Q: The target is bacterial dihydroneopterin aldolase, with this sequence: MKIDIEGLEFKCIIGILDFERVKKQKVIINLSFEYDFSNDKFIDYSEVVDLIKQTMKKEKFQLIEDAVLYLTELLNQTYEIKNLKLKISKPTILKDCIVSLSN

The starting minibinder is: GLSRRGRRLVREFEEAARRKEPVGMIRAIRKARGSLEAMKAFLRALRRERGSFKSEPDKLYYRLAEKAALRYYRRASQ

In silico complex, binder last:
Amino acid sequence: MKIDIEGLEFKCIIGILDFERVKKQKVIINLSFEYDFSNDKFIDYSEVVDLIKQTMKKEKFQLIEDAVLYLTELLNQTYEIKNLKLKISKPTILKDCIVSLSN
Amino acid sequence: GLSRRGRRLVREFEEAARRKEPVGMIRAIRKARGSLEAMKAFLRALRRERGSFKSEPDKLYYRLAEKAALRYYRRASQ
Repeated sequence: MKIDIEGLEFKCIIGILDFERVKKQKVIINLSFEYDFSNDKFIDYSEVVDLIKQTMKKEKFQLIEDAVLYLTELLNQTYEIKNLKLKISKPTILKDCIVSLSN
Repeated sequence: GLSRRGRRLVREFEEAARRKEPVGMIRAIRKARGSLEAMKAFLRALRRERGSFKSEPDKLYYRLAEKAALRYYRRASQ
């Protein structure tokens, strides 16, 4: 079974620049993963969303790379999943494009 | 009783719980899978630290660690 969570959007502190340490920025997170559907392997996608949002808000990551690596490890540890694909985008950092980093 | 490896994993869990670090908590639980005594020790450690998980992310991390420990406890008991 595959879960796709697309366009997860919220504001948080992220980045190394002085204004980034105090002003929240919009992030967009896209992820997908596979799991074996069974009685004891059900994945609550609302919980996955909440875990991502709360962790991003708590950690206030400086480098997007660190956010990608941390969330990747957190999700793989918390859930019995495979083939996790995770992309974090900062849509407002550049006027004419969206900058994204992926695992 | 707990093996030497089990005692080490419990200490790792306890440190992660004090620091509110979910990766460390859940990793220790997964490494100790199959040990009923380790799962009991994780649950006791969570109970001792419960009052310190005050923020919304920390409350969520507490619930996730508790669910994981209970799930592995039930698997090991079957």

A: All structures and binding outcomes here are computational predictions, and none comes from an assay.

Q: What happens when the binder takes the replacements R27Y and K67Q?

A: Binder Arg27 forms a salt bridge with target Glu73 and rests against Gln77, while binder Lys67 pairs with target Glu47. The step is computed to be unfavorable, so the starting design remains the current lead. Tyr27 and Gln67 only graze target Gln77 and Glu47, respectively. Removing positive partners for the target's acidic side chains probably explains the loss, though neither replacement is tested alone.

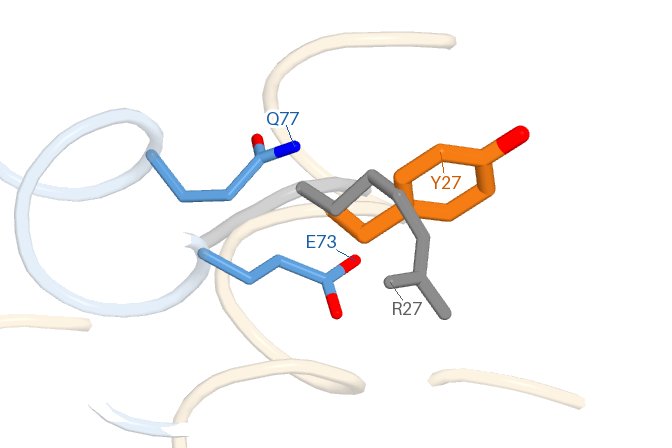
R27Y is shown with the old side chain in gray, the new one in orange, and target Glu73 and Gln77 in blue. Each close-up shows one of several predicted models, with close polar atoms joined by dashes; the text follows the consensus of the predictions, so the two can differ.

Q: What about L64W on its own?

A: Leu64, in the binder's fourth helix, sits against target Glu47, Leu51 and Thr78. Tryptophan here is computed to be strongly unfavorable. The binder can no longer be placed reliably, so the new contacts are unknown. The large indole ring may not fit the space that leucine fills.

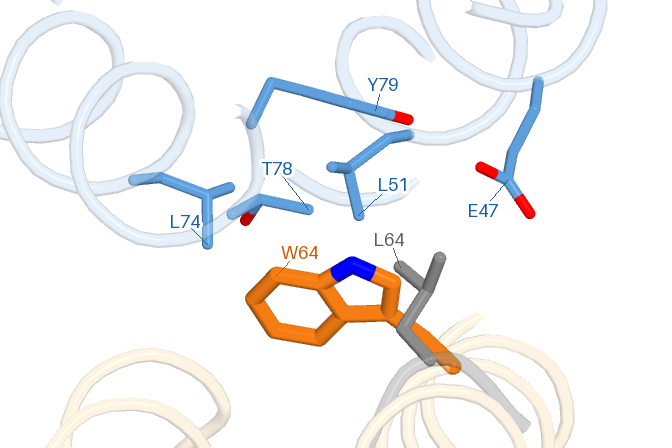
L64W is shown among target Glu47, Leu51, Leu74, Thr78 and Tyr79.

Q: And L64F together with Y72T?

A: This changes the same leucine, along with binder Tyr72, which only brushes target Glu80. The pair is also computed to be strongly unfavorable, and no dependable arrangement of the complex emerges. Given the tryptophan result, the ring at position 64 is the likelier cause, but Thr72 may contribute.

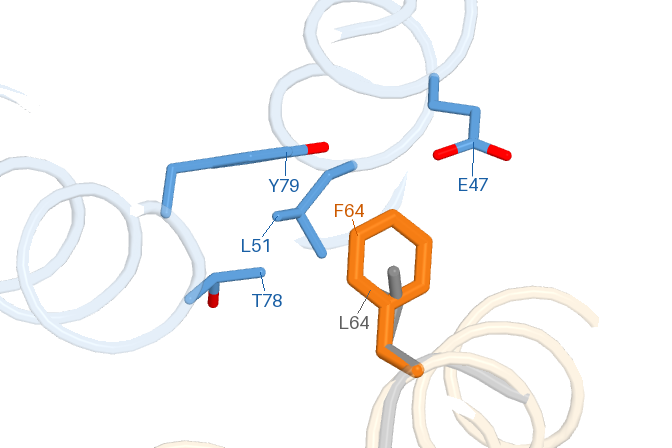
L64F appears beside target Glu47, Leu51, Thr78 and Tyr79.

Q: How do P22M and R30Y fare?

A: Both lie in the binder's second helix, where Pro22 touches target Leu74 and Arg30 touches target Gln77. Replacing them is computed to be unfavorable. The binder's placement becomes uncertain, so contacts cannot explain the result.

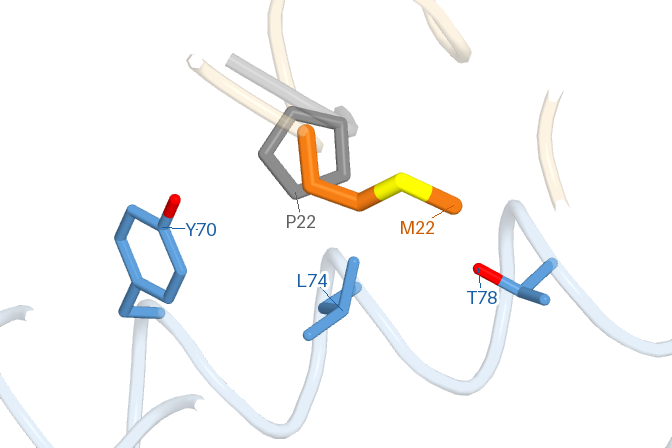
P22M is drawn with target Tyr70, Leu74 and Thr78.

Q: What does I26F do?

A: Ile26, also in the binder's second helix, lies against target Gln77 and Thr78. This replacement is computed to be favorable, and the design becomes the current lead. Phe26 keeps the same partners. Nearby, binder Arg30 trades its packing against target Gln77 for hydrogen bonds to the backbone of Asn76 and Tyr79, while binder Leu64 loses touch with target Thr78. The gain may come from the ring's broader surface, the rearrangement around it, or both.

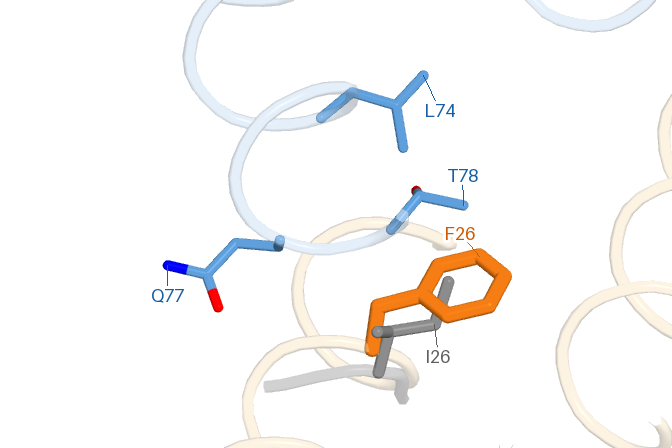
I26F is shown near target Leu74, Gln77 and Thr78.

Q: From there, what comes of F26Q with S35D?

A: Binder Phe26 contacts target Gln77 and Thr78, whereas Ser35, in a binder loop, has no lasting contact with the target. The combination is computed to be favorable, and both replacements carry forward. Gln26 touches the same residues as the ring, and Asp35 stays off the interface, so the contacts offer no clear explanation. An amide may suit these polar neighbors, or the aspartate may act within the binder.

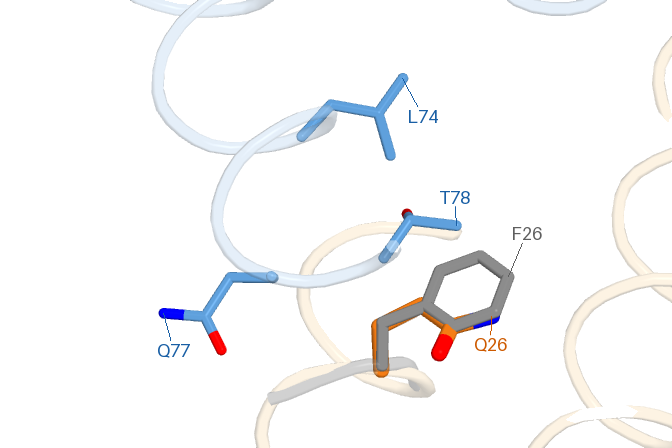
F26Q is seen alongside target Leu74, Gln77 and Thr78.

Q: What is predicted for E49Y and A68K?

A: Neither Glu49, in the binder's third helix, nor Ala68, in its fourth, makes steady contact with the target. Together the replacements are computed to be favorable, and both join the current lead. Lys68 hydrogen-bonds to the backbone of target Gln77 and Thr78, Tyr49 finds no regular partner, and binder Arg30 loses its bond to target Tyr79. Backbone carbonyls at the end of a helix are good partners for a positive donor, so lysine is the plausible contributor, although this step does not isolate it.

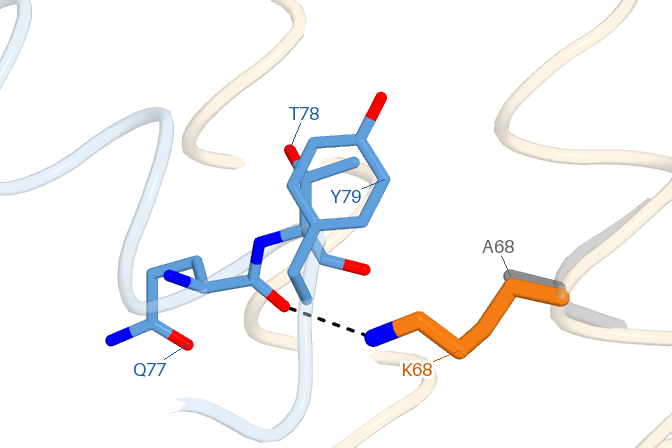
A68K is drawn beside target Gln77, Thr78 and Tyr79.

Q: How does R27Y behave when paired with L60M?

A: Binder Arg27 still pairs with target Glu73 and touches Gln77. Leu60, in the binder's fourth helix, nestles against target Asp50, Leu51 and Gln54. Relative to the current lead, the step is computed to be unfavorable. Met60 keeps leucine's partners and also reaches target Glu47, while Tyr27 lies against target Gln77 without the salt bridge. That missing bridge is a reasonable suspect, since the earlier R27Y design lacks it too.

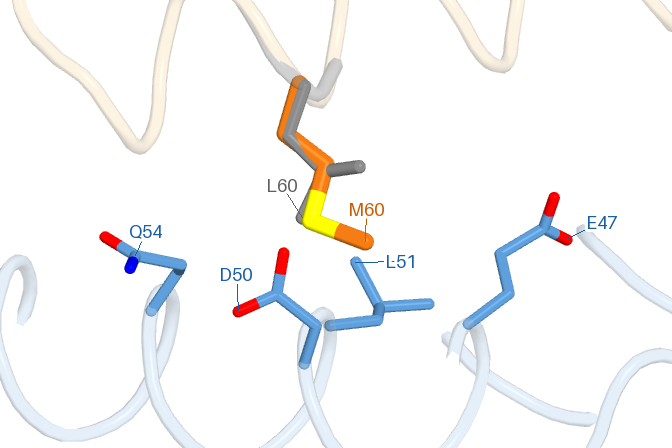
L60M appears with target Glu47, Asp50, Leu51 and Gln54.

Q: What about K20L and L64Y?

A: Lys20, in a binder loop, makes a backbone hydrogen bond to target Lys58, and binder Leu64 now touches target Glu47 and Leu51. The result is computed to be strongly unfavorable. There is no trustworthy model of the new contacts, but tyrosine follows tryptophan and phenylalanine in suggesting that position 64 has little room for a ring. The share due to Leu20 is unknown.

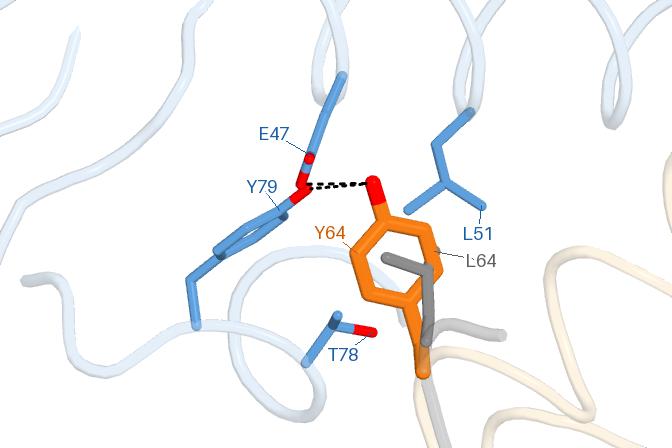
L64Y is shown among target Glu47, Leu51, Thr78 and Tyr79.

Q: And Q26H with K67N?

A: Binder Gln26 rests on target Gln77 and Thr78, and binder Lys67 forms its salt bridge with target Glu47. Changing both is computed to be unfavorable. His26 retains the same neighbors, but the shorter, neutral Asn67 has no stable contact with the target. This points to the lost charge pair, without ruling out a cost from histidine.

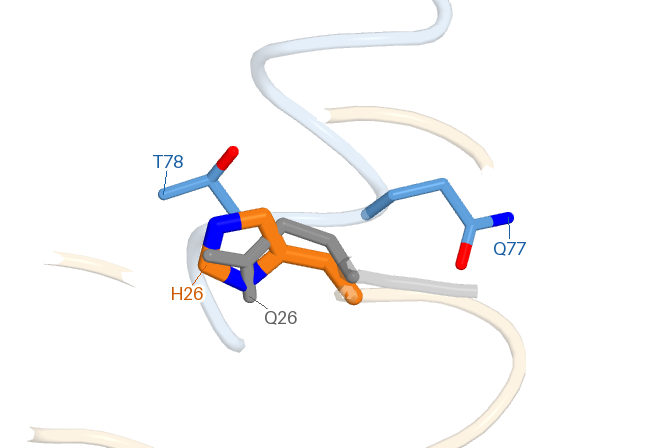
Q26H is seen next to target Gln77 and Thr78.

Q: What follows from R30I and L64K?

A: In the current lead, binder Arg30 leans on target Gln77, and binder Leu64 on target Glu47 and Leu51. This step is computed to be strongly unfavorable. Ile30 still touches target Gln77. Lys64 leaves target Leu51, contacts Thr78 and Tyr79, and forms a salt bridge with Glu47. Meanwhile, binder Lys67 loses its own bridge to that glutamate, binder Leu60 parts from target Gln54, and binder Tyr72 loses a hydrogen bond it makes to target Glu80 in the current lead. The new charge seems to displace an existing pairing while giving up hydrophobic packing.

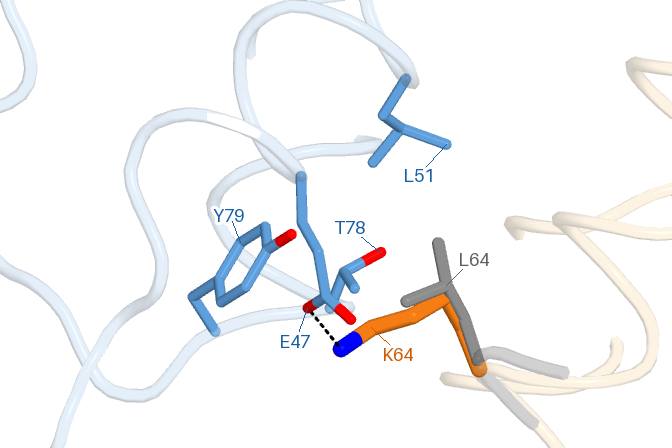
L64K is drawn with target Glu47, Leu51, Thr78 and Tyr79.

Q: How do K68N and R75A compare with the current lead?

A: Binder Lys68 bonds to the backbone of target Gln77 and Thr78. Further along that binder helix, Arg75 pairs with target Glu80 but also lies near the like charge of target Lys41. The step is computed to be about neutral and is not kept. Asn68 preserves the backbone bond to target Thr78, and Ala75 has no steady partner. Binder Arg30 regains its bond to the backbone of target Tyr79, and binder Leu64 again touches target Thr78. These gains and the relief of repulsion may offset the losses.

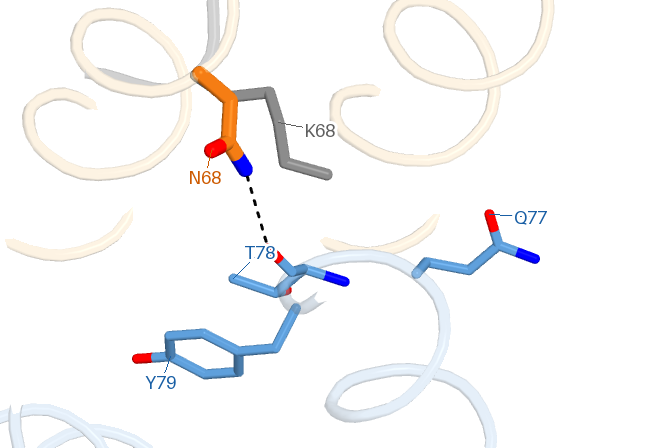
K68N appears near target Gln77, Thr78 and Tyr79.

Q: What happens with V23R and R27K?

A: Val23, in the binder's second helix, lies against target Tyr70, Glu73 and Leu74, while binder Arg27 bridges to target Glu73 and touches Gln77. The pair is computed to make little difference, so the current lead stands. Arg23 keeps valine's contacts and takes over the salt bridge, leaving Lys27 against target Gln77. Binder Glu21 also gains a hydrogen bond to target Tyr70. Apparently the target's Glu73 can accept its positive partner from either turn of the helix.

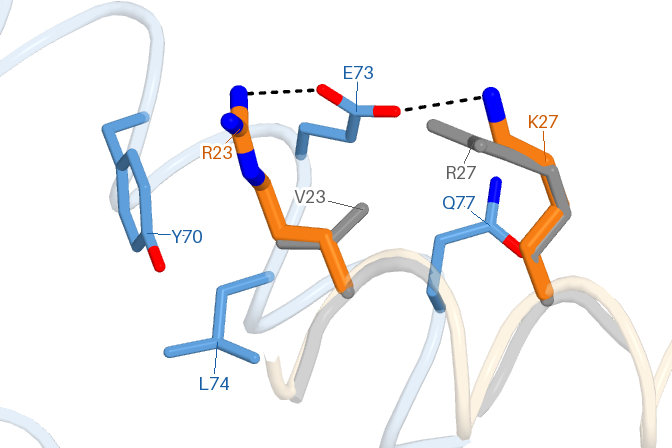
V23R and R27K are shown with target Tyr70, Glu73, Leu74 and Gln77.

Q: What about Q26F combined with K68Q?

A: Both binder residues meet target Gln77 and Thr78, Gln26 through packing and Lys68 through hydrogen bonds to the backbone. Their replacement is computed to be unfavorable. Phe26 adds contact with target Leu74, and binder Arg30 bonds to the backbone of target Tyr79, but Gln68 only skims lysine's former partners. Losing the hydrogen bonds from position 68 may outweigh these additions, though glutamine may also be preferred at 26.

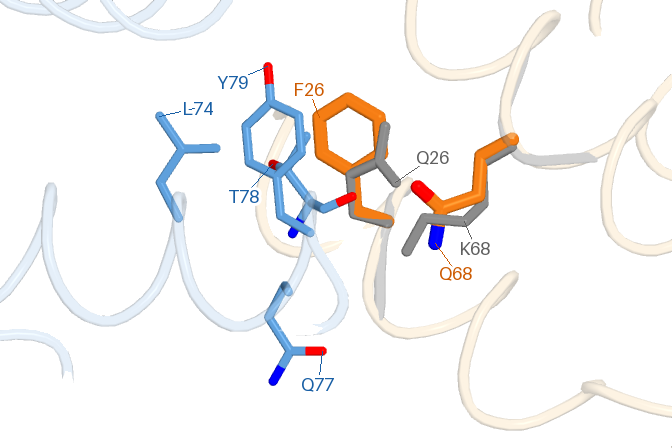
Q26F and K68Q are drawn beside target Leu74, Gln77, Thr78 and Tyr79.

Q: How do L60P and K67G fare?

A: Binder Leu60 sits against target Asp50, Leu51 and Gln54, and binder Lys67 pairs with target Glu47. The combination is computed to be strongly unfavorable, with no reliable placement of the binder. Proline and glycine both tend to destabilize helices, so they may disrupt the binder's fourth helix as well as remove useful side chains.

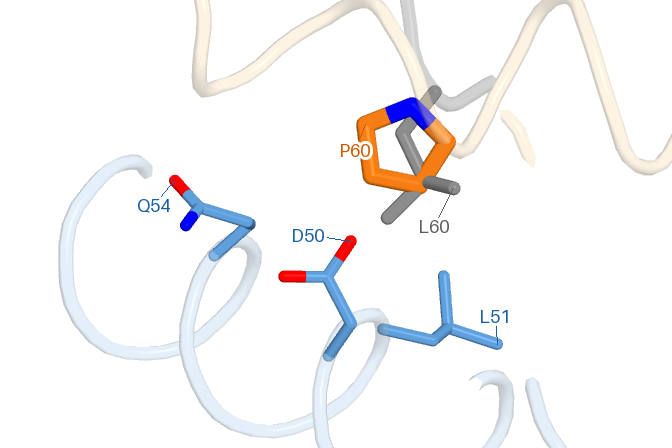
L60P is seen with target Asp50, Leu51 and Gln54.

Q: And L60K alone?

A: This replaces the same leucine, next to target Asp50, Leu51 and Gln54. Lysine here is computed to be strongly unfavorable. It still touches target Asp50 and Leu51 and even forms a salt bridge with the aspartate, but it loses Gln54. The bridge probably cannot repay the cost of putting a charge where leucine provides hydrophobic packing.

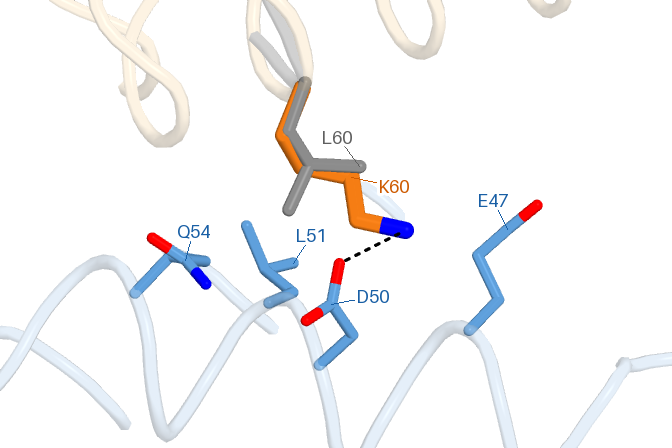
L60K appears among target Glu47, Asp50, Leu51 and Gln54.

Q: Which design comes out best overall?

A: The one carrying I26Q, S35D, E49Y and A68K, whose predicted binding is far more favorable than the starting design's: GLSRRGRRLVREFEEAARRKEPVGMQRAIRKARGDLEAMKAFLRALRRYRGSFKSEPDKLYYRLAEKKALRYYRRASQ

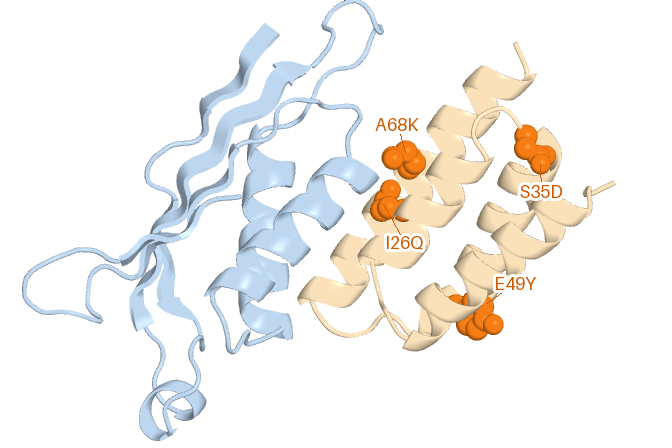
The final complex is shown with the target in pale blue, the binder in pale orange, and side chains that differ from the start as orange spheres.

Q: What does this target want from a binder?

A: The predictions favor leucines at binder positions 60 and 64, against target Leu51. Binder Tyr61 touches that residue too and hydrogen-bonds to target Thr55, while binder Asp58 pairs with target Lys58, though neither position is varied. On the binder's second helix, Pro22 and Val23 cover target Leu74.

Around this core, they favor lysine at binder position 67 for target Glu47, and arginine at 27, or possibly 23, for target Glu73. Near target Gln77 and Thr78, the preferred combination is glutamine at 26 and a hydrogen-bond donor at 68 that reaches the backbone. These polar preferences are less certain because they rest on paired replacements.

The predictions argue against aromatic rings at 64, helix-breaking residues in the fourth helix, and lysine in place of either central leucine, even when it creates a new salt bridge.